# Designing a minibinder for a sigma-70 region 4 protein

The target is an RNA polymerase sigma-70 region 4 domain-containing protein from Eubacteriales.

Target sequence: MELIDRKTLKSYQPNKRLIERCKKKIEEEQFRDIPVVNGKVTGSSHEFPYIEQRFSVEMEDPLEADKQRRNIDKLNKDIQKAEKEMEAVEHFIAGIPDAGDREIFTYRFIDGMKVKEVAAAVGYTHGRVSQIISKYLKD

Starting binder: GWVLELDPEPDPNASPAQWAADRALGLELLRRRPDAVRELFGDRAVELLRREPPEGAPAPSGPVLYVYDDDEDRRATPEQALAAVDERLARQ

All structures and binding outcomes here are computational estimates, and none has been measured.

## E5D + Y68L + E72V

How do E5D + Y68L + E72V compare with the starting binder, which serves as the reference until a variant improves on it?

The variant is predicted to bind far worse. In the reference, E5 on the first strand hydrogen-bonds to the backbone of target H126 and G127. Y68 on the second strand packs against target S130 and Q131, and loop residue E72 touches target R6 and hydrogen-bonds to it through the backbone. The variant has no reliable pose, and the three substitutions cannot be judged separately.

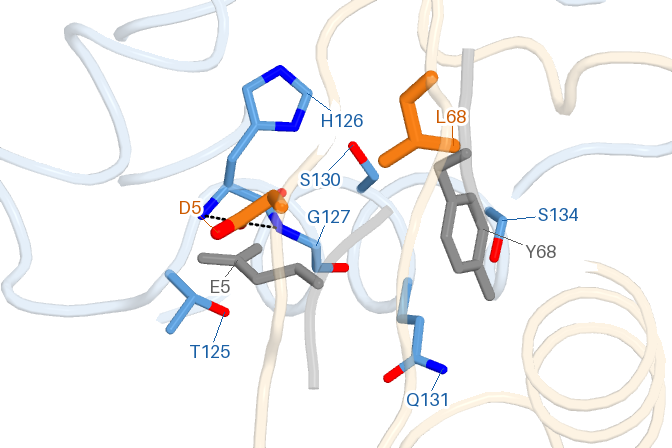
E5D and Y68L near target H126, G127, S130 and Q131, with old side chains gray, new ones orange and target residues blue. Here and below, any dashes link polar atoms that lie close in one sampled model; the text follows the consensus of the predictions, so the two can differ.

## Y66Q

What does Y66Q do on the binder's second strand?

Predicted binding is far worse. Y66 lies against target G127, R128 and Q131, whereas the glutamine variant cannot be placed with confidence. Losing the ring's broad surface may matter in this setting, with nothing else changed to compensate.

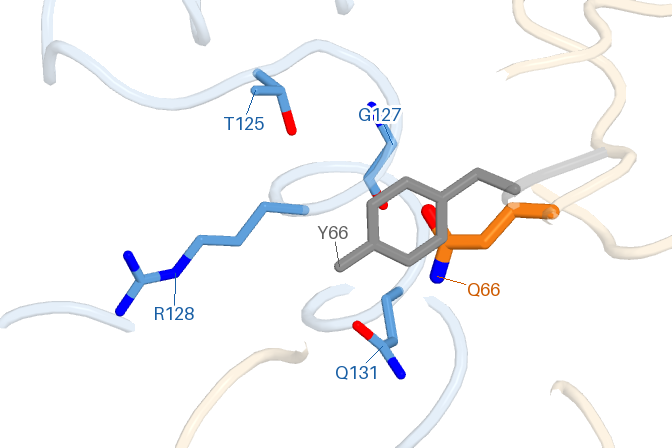
Y66Q beside target G127, R128 and Q131.

## Y68Q

How does the same exchange fare two residues along, as Y68Q?

It too is predicted to bind far worse, and its pose is uncertain. Glutamine can form hydrogen bonds, but its flexible chain is probably a poor replacement for a flat ring resting on target S130 and Q131.

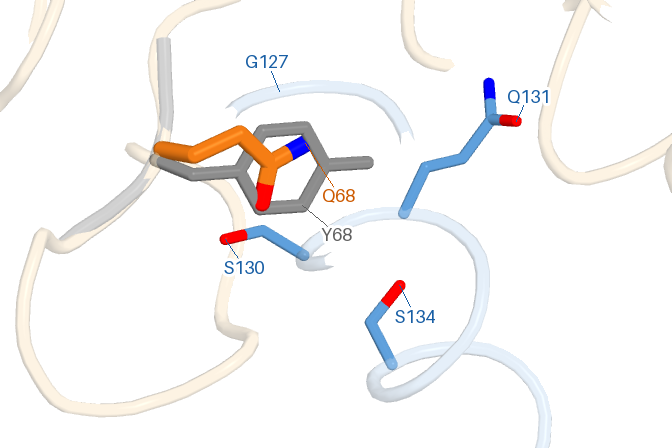
Y68Q laid onto the reference pose, near target S130 and Q131.

## Y68T

What happens with Y68T?

The model has it binding far worse, with no dependable placement. Threonine suits a strand and retains a hydroxyl, but is probably too short to cover target S130 and Q131 as tyrosine does.

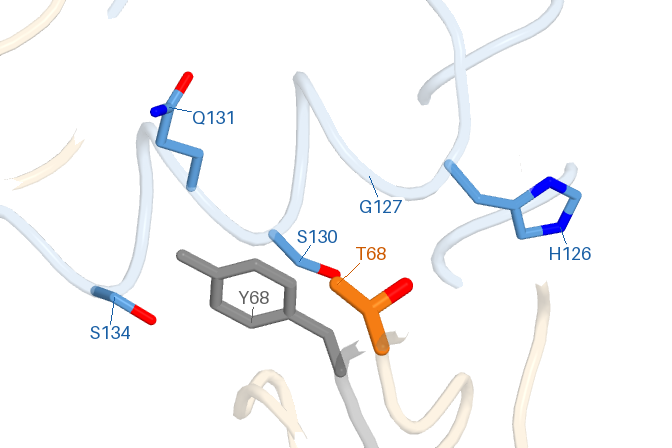
Y68T beside target G127, S130 and Q131.

## Y66F + D71E + E72L

What is the effect of Y66F with the loop substitutions D71E + E72L?

This variant is predicted to bind worse. Y66F keeps the ring but drops its hydroxyl. D71E lengthens a residue that forms a salt bridge with target K10 and backbone hydrogen bonds with K10 and R108, while E72L removes a negative charge beside target R6. No clear pose emerges to show which matters.

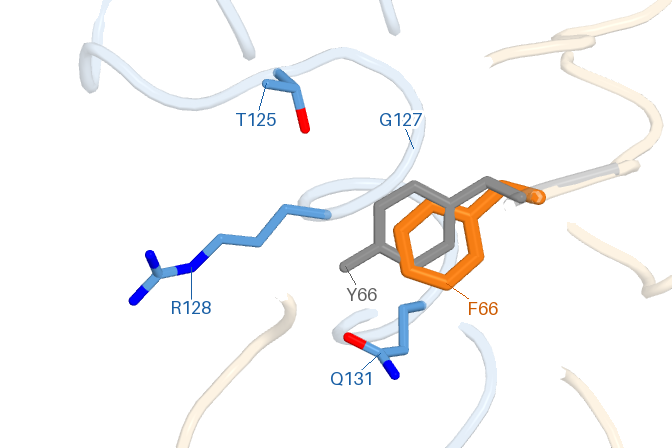
Y66F beside target G127, R128 and Q131.

## Y68G

How does the binder respond to Y68G?

Far worse binding is predicted, again without a settled pose. Glycine removes the whole side chain that packs on target S130 and Q131, and its flexibility may also loosen the binder's strand.

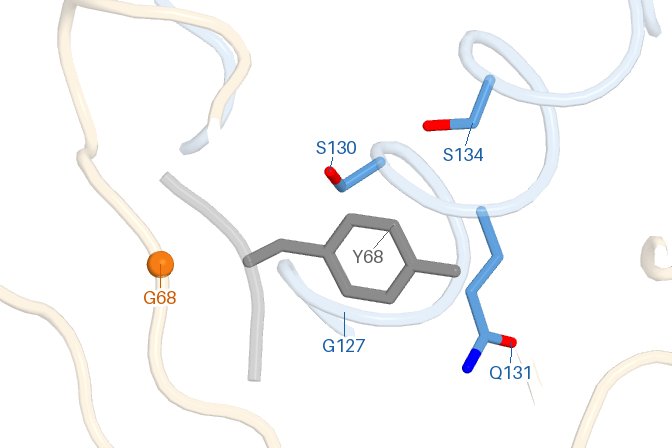
Y68G near target S130, Q131 and S134.

## E72Y

What does E72Y do in the loop after the second strand?

The variant is expected to bind far worse and has no trustworthy pose. Tyrosine offers more packing surface but no charge. Since E72 sits against the positively charged target R6, the result suggests that an acid serves better here.

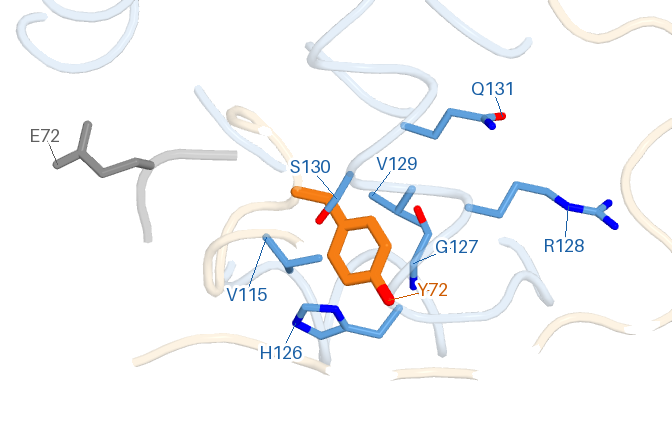
E72Y laid onto the reference pose, with target V115 and H126 through Q131.

## Y68S + E72D + R74K

How do Y68S + E72D + R74K fare together?

They are predicted to bind far worse, with the pose unresolved. E72D and R74K preserve their charges beside target R6, while Y68S removes the ring from target S130 and Q131. Earlier single substitutions make Y68S a likely cause, though the loop changes may contribute.

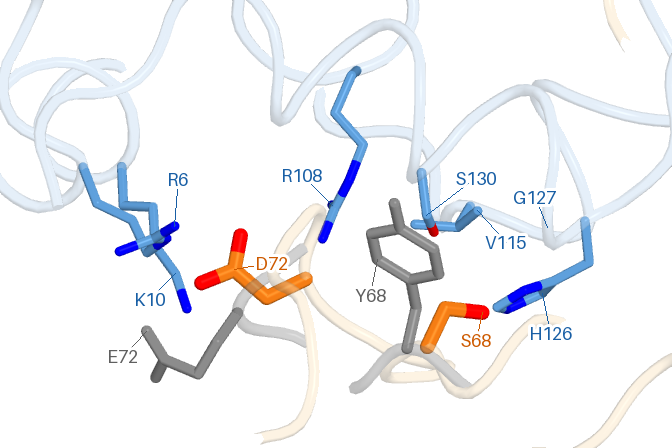
E72D and Y68S laid onto the reference pose, with target R6, K10, G127 and S130.

## S15T + E72H + R74N

What follows from the loop substitutions S15T + E72H + R74N?

The prediction is for far worse binding. S15 only grazes target K135. R74N removes a positive charge close to target R6, which could ease repulsion, but E72H gives up the neighboring negative charge. Without a credible pose, these effects cannot be untangled.

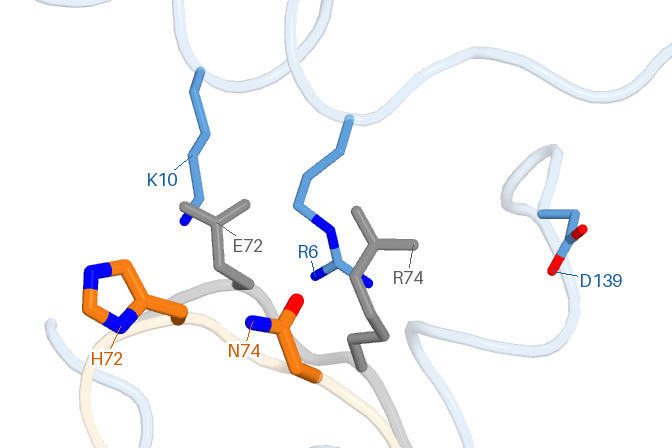
E72H and R74N with target R6, K10 and D139.

## P10T + E72V + R75L

How does the combination P10T + E72V + R75L perform?

It is also predicted to bind far worse and cannot be positioned reliably. Loop residues P10 and R75 make only glancing contact with target R128 and S134, respectively. Losing the acid at binder position 72 is a plausible cause, although replacing a rigid proline could matter too.

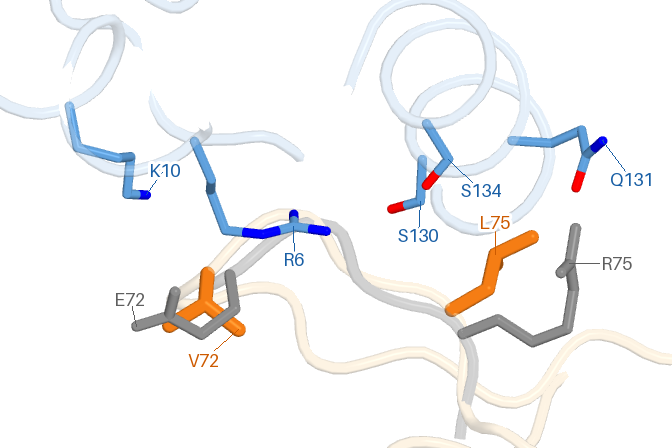
E72V and R75L with target R6, K10 and S134.

## R74F

What does R74F do by itself?

It is predicted to bind worse. Phenylalanine still packs on target R6 and removes the clash of like charges, and binder D71 gains salt bridges with target R108 and K114. However, binder E72 stops packing on target R6. That loss may outweigh the gains, but the contacts give no clear explanation.

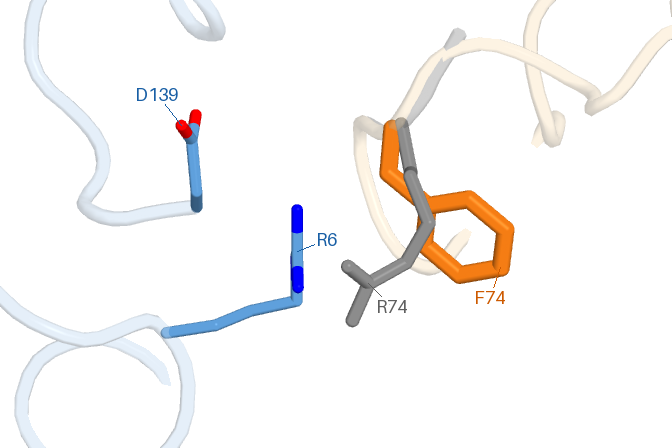
R74F with target R6 and D139.

## D73W

What happens with D73W in the same loop?

The variant is predicted to bind better and becomes the reference. D73 forms a salt bridge with target R108 and touches I133. Tryptophan gives up that bridge but packs against target R6, K10, F109, I133 and L137. Its large ring probably suits these hydrophobic residues and the hydrocarbon portions of the basic side chains.

Elsewhere, binder E5 gains packing on target T125 and binder D70 on target V115. A hydrogen bond to target Q131 passes from binder D22 to Q18, and binder D71 loses its salt bridge with target K10 and its backbone bond to R108.

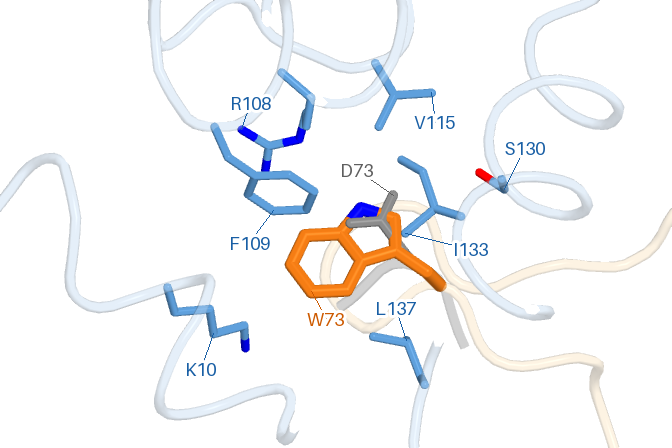
D73W among target K10, R108, F109, I133 and L137.

## Q18F + W73D + R74E

How do Q18F + W73D + R74E compare with the new reference?

Predicted binding is far worse, and no firm pose is found. Q18F, in the binder's first helix, removes a side chain that hydrogen-bonds to target Q131 and S134. R74E reverses the charge beside target R6. W73D undoes the tryptophan's packing and is the natural suspect, though it is not tested alone here.

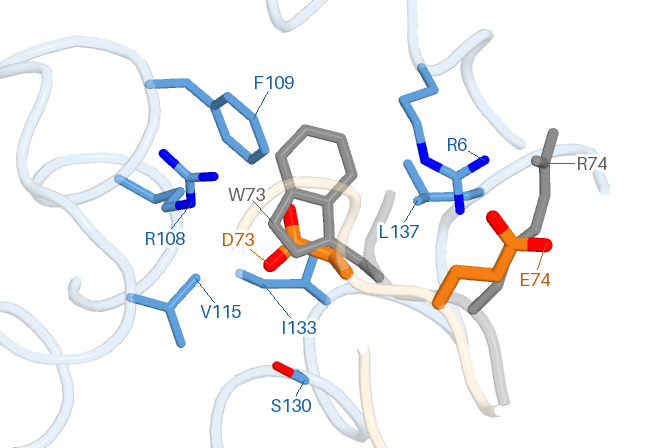
W73D and R74E with target R6, R108, F109, I133 and L137.

## N13G + Q18F + Y66T

What results from N13G + Q18F + Y66T?

This variant is predicted to bind better, and all three substitutions enter the reference. Loop residue N13 has no steady contact, while G13 brushes target R128. F18 trades glutamine's hydrogen bonds for packing on target Q131, and T66 keeps only slight contact with target G127. Binder D22 regains its hydrogen bond to target Q131, Y68 adds packing on target G127, and D70 leaves target V115.

A ring at position 66 is therefore dispensable in this setting, despite the Y66Q result. W73 or F18 may compensate, or threonine may suit the strand better than glutamine. No one substitution can take the credit.

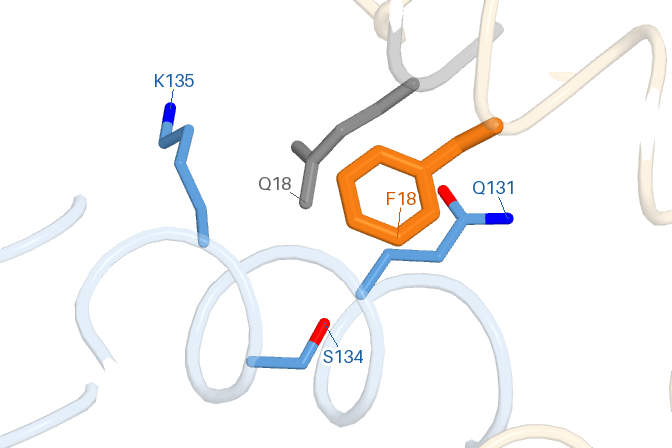
Q18F beside target Q131, S134 and K135.

## F18S + D22Y + Y68F

What is the effect of F18S + D22Y + Y68F?

The variant is computed to bind far worse and lacks a convincing pose. All three positions meet target Q131. F18S removes a packing ring, D22Y replaces a small hydrogen-bonding acid in the helix with a bulky ring, and Y68F removes a hydroxyl. Whether that hydroxyl matters by itself remains open.

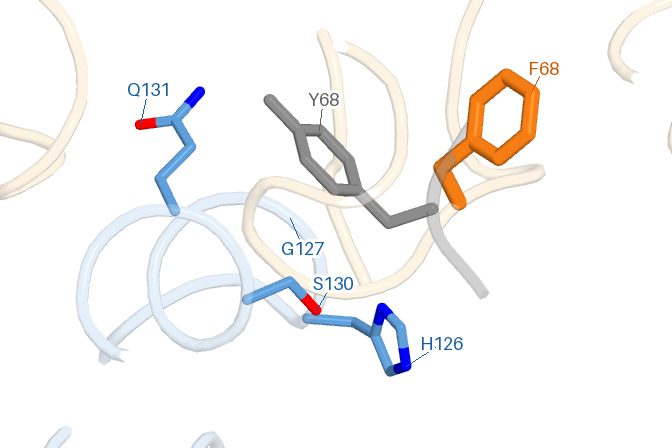
Y68F laid onto the reference pose, near target G127, S130 and Q131.

## V3N + E5M + Y68L

How do the strand substitutions V3N + E5M + Y68L fare?

They are predicted to bind far worse, leaving the placement uncertain. V3N makes a contact with target H126 polar, and E5M removes the carboxylate that can accept hydrogen bonds from the backbone of target H126 and G127. Y68L takes the ring off target G127, S130 and Q131. Each could contribute.

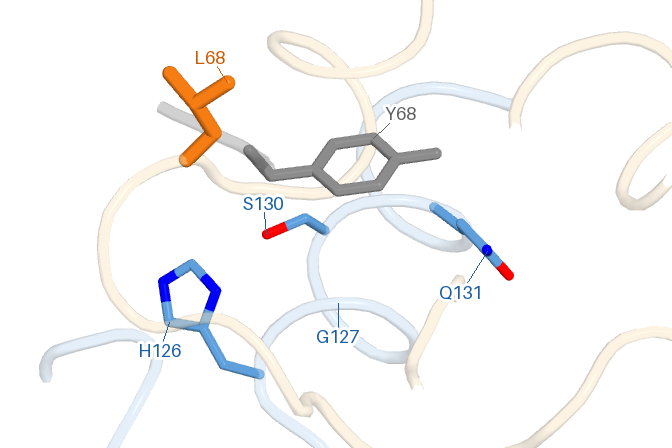
Y68L laid onto the reference pose, near target G127, S130 and Q131.

## E72L

What does E72L do on its own?

Binding is predicted to be far worse. In this reference, E72 forms salt bridges with target R6 and K10. Leucine keeps the packing and backbone hydrogen bond with R6 but loses both bridges, which suggests that the charge is what counts.

Other contacts shift as well. Binder D7 and E9 gain polar contacts with target R128, and D7 with target T125. Binder D11 loses its salt bridge to target R128, and Y68 its packing on target G127.

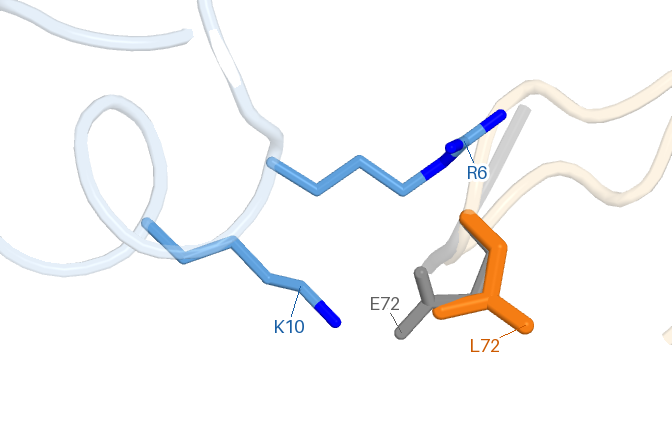
E72L beside target R6 and K10.

## A14V + L27Q + A59V

What comes of A14V + L27Q + A59V?

The variant is predicted to bind better and replaces the reference. Loop residue A14 only skims target R128 and Q131, whereas the larger valine packs on R128. Binder D11 also gains packing on target Y124. Position 27 in the helix and position 59 in a loop have no steady target contact before or after. V14 offers the most direct explanation, but indirect effects of the other two cannot be excluded.

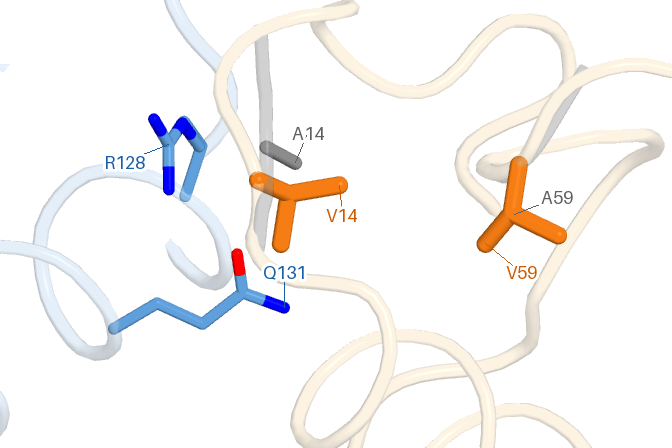
A14V and A59V, with target R128 and Q131.

## What this target wants from a binder

The best design carries N13G + A14V + Q18F + L27Q + A59V + Y66T + D73W. It has a confidently modelled interface and is predicted to bind far better than the start.

Final binder: GWVLELDPEPDPGVSPAFWAADRALGQELLRRRPDAVRELFGDRAVELLRREPPEGAPVPSGPVLTVYDDDEWRRATPEQALAAVDERLARQ

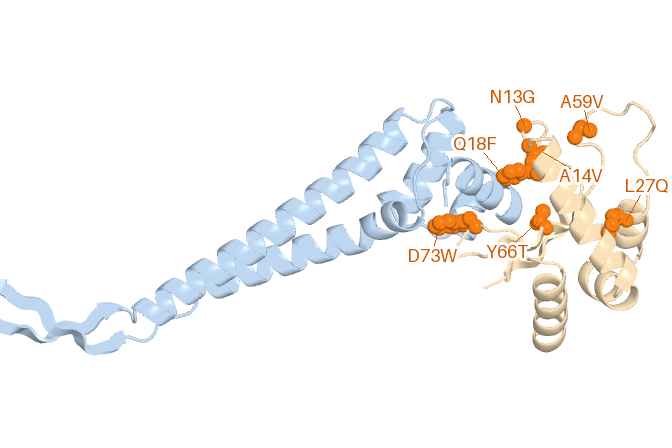
The final complex, with the target pale blue, the binder pale orange and side chains that differ from the start as orange spheres.

The predictions favor a large aromatic residue at binder position 73, where tryptophan packs on target R6, K10, F109, S130 and I133 in the final design. Beside it they favor glutamate at 72, pairing with target R6 and K10. They also favor tyrosine at 68, against target G127, S130 and Q131. These three choices each have support from single substitutions.

Other preferences rest on combined changes or on contacts alone. Binder F18 and D22 meet target Q131 with a ring and a hydrogen bond, while V14 and the acidic D11 engage target R128. Binder V3 packs on target H126, and E5 hydrogen-bonds to the backbone of target H126 and G127. Position 66 can be as small as threonine in this context.

The predictions argue against smaller or nonaromatic residues at 68, neutral residues at 72 and a return to aspartate at 73. They also caution against assuming that every like-charge contact needs removing, since binder R74 beside target R6 is predicted to serve better than phenylalanine.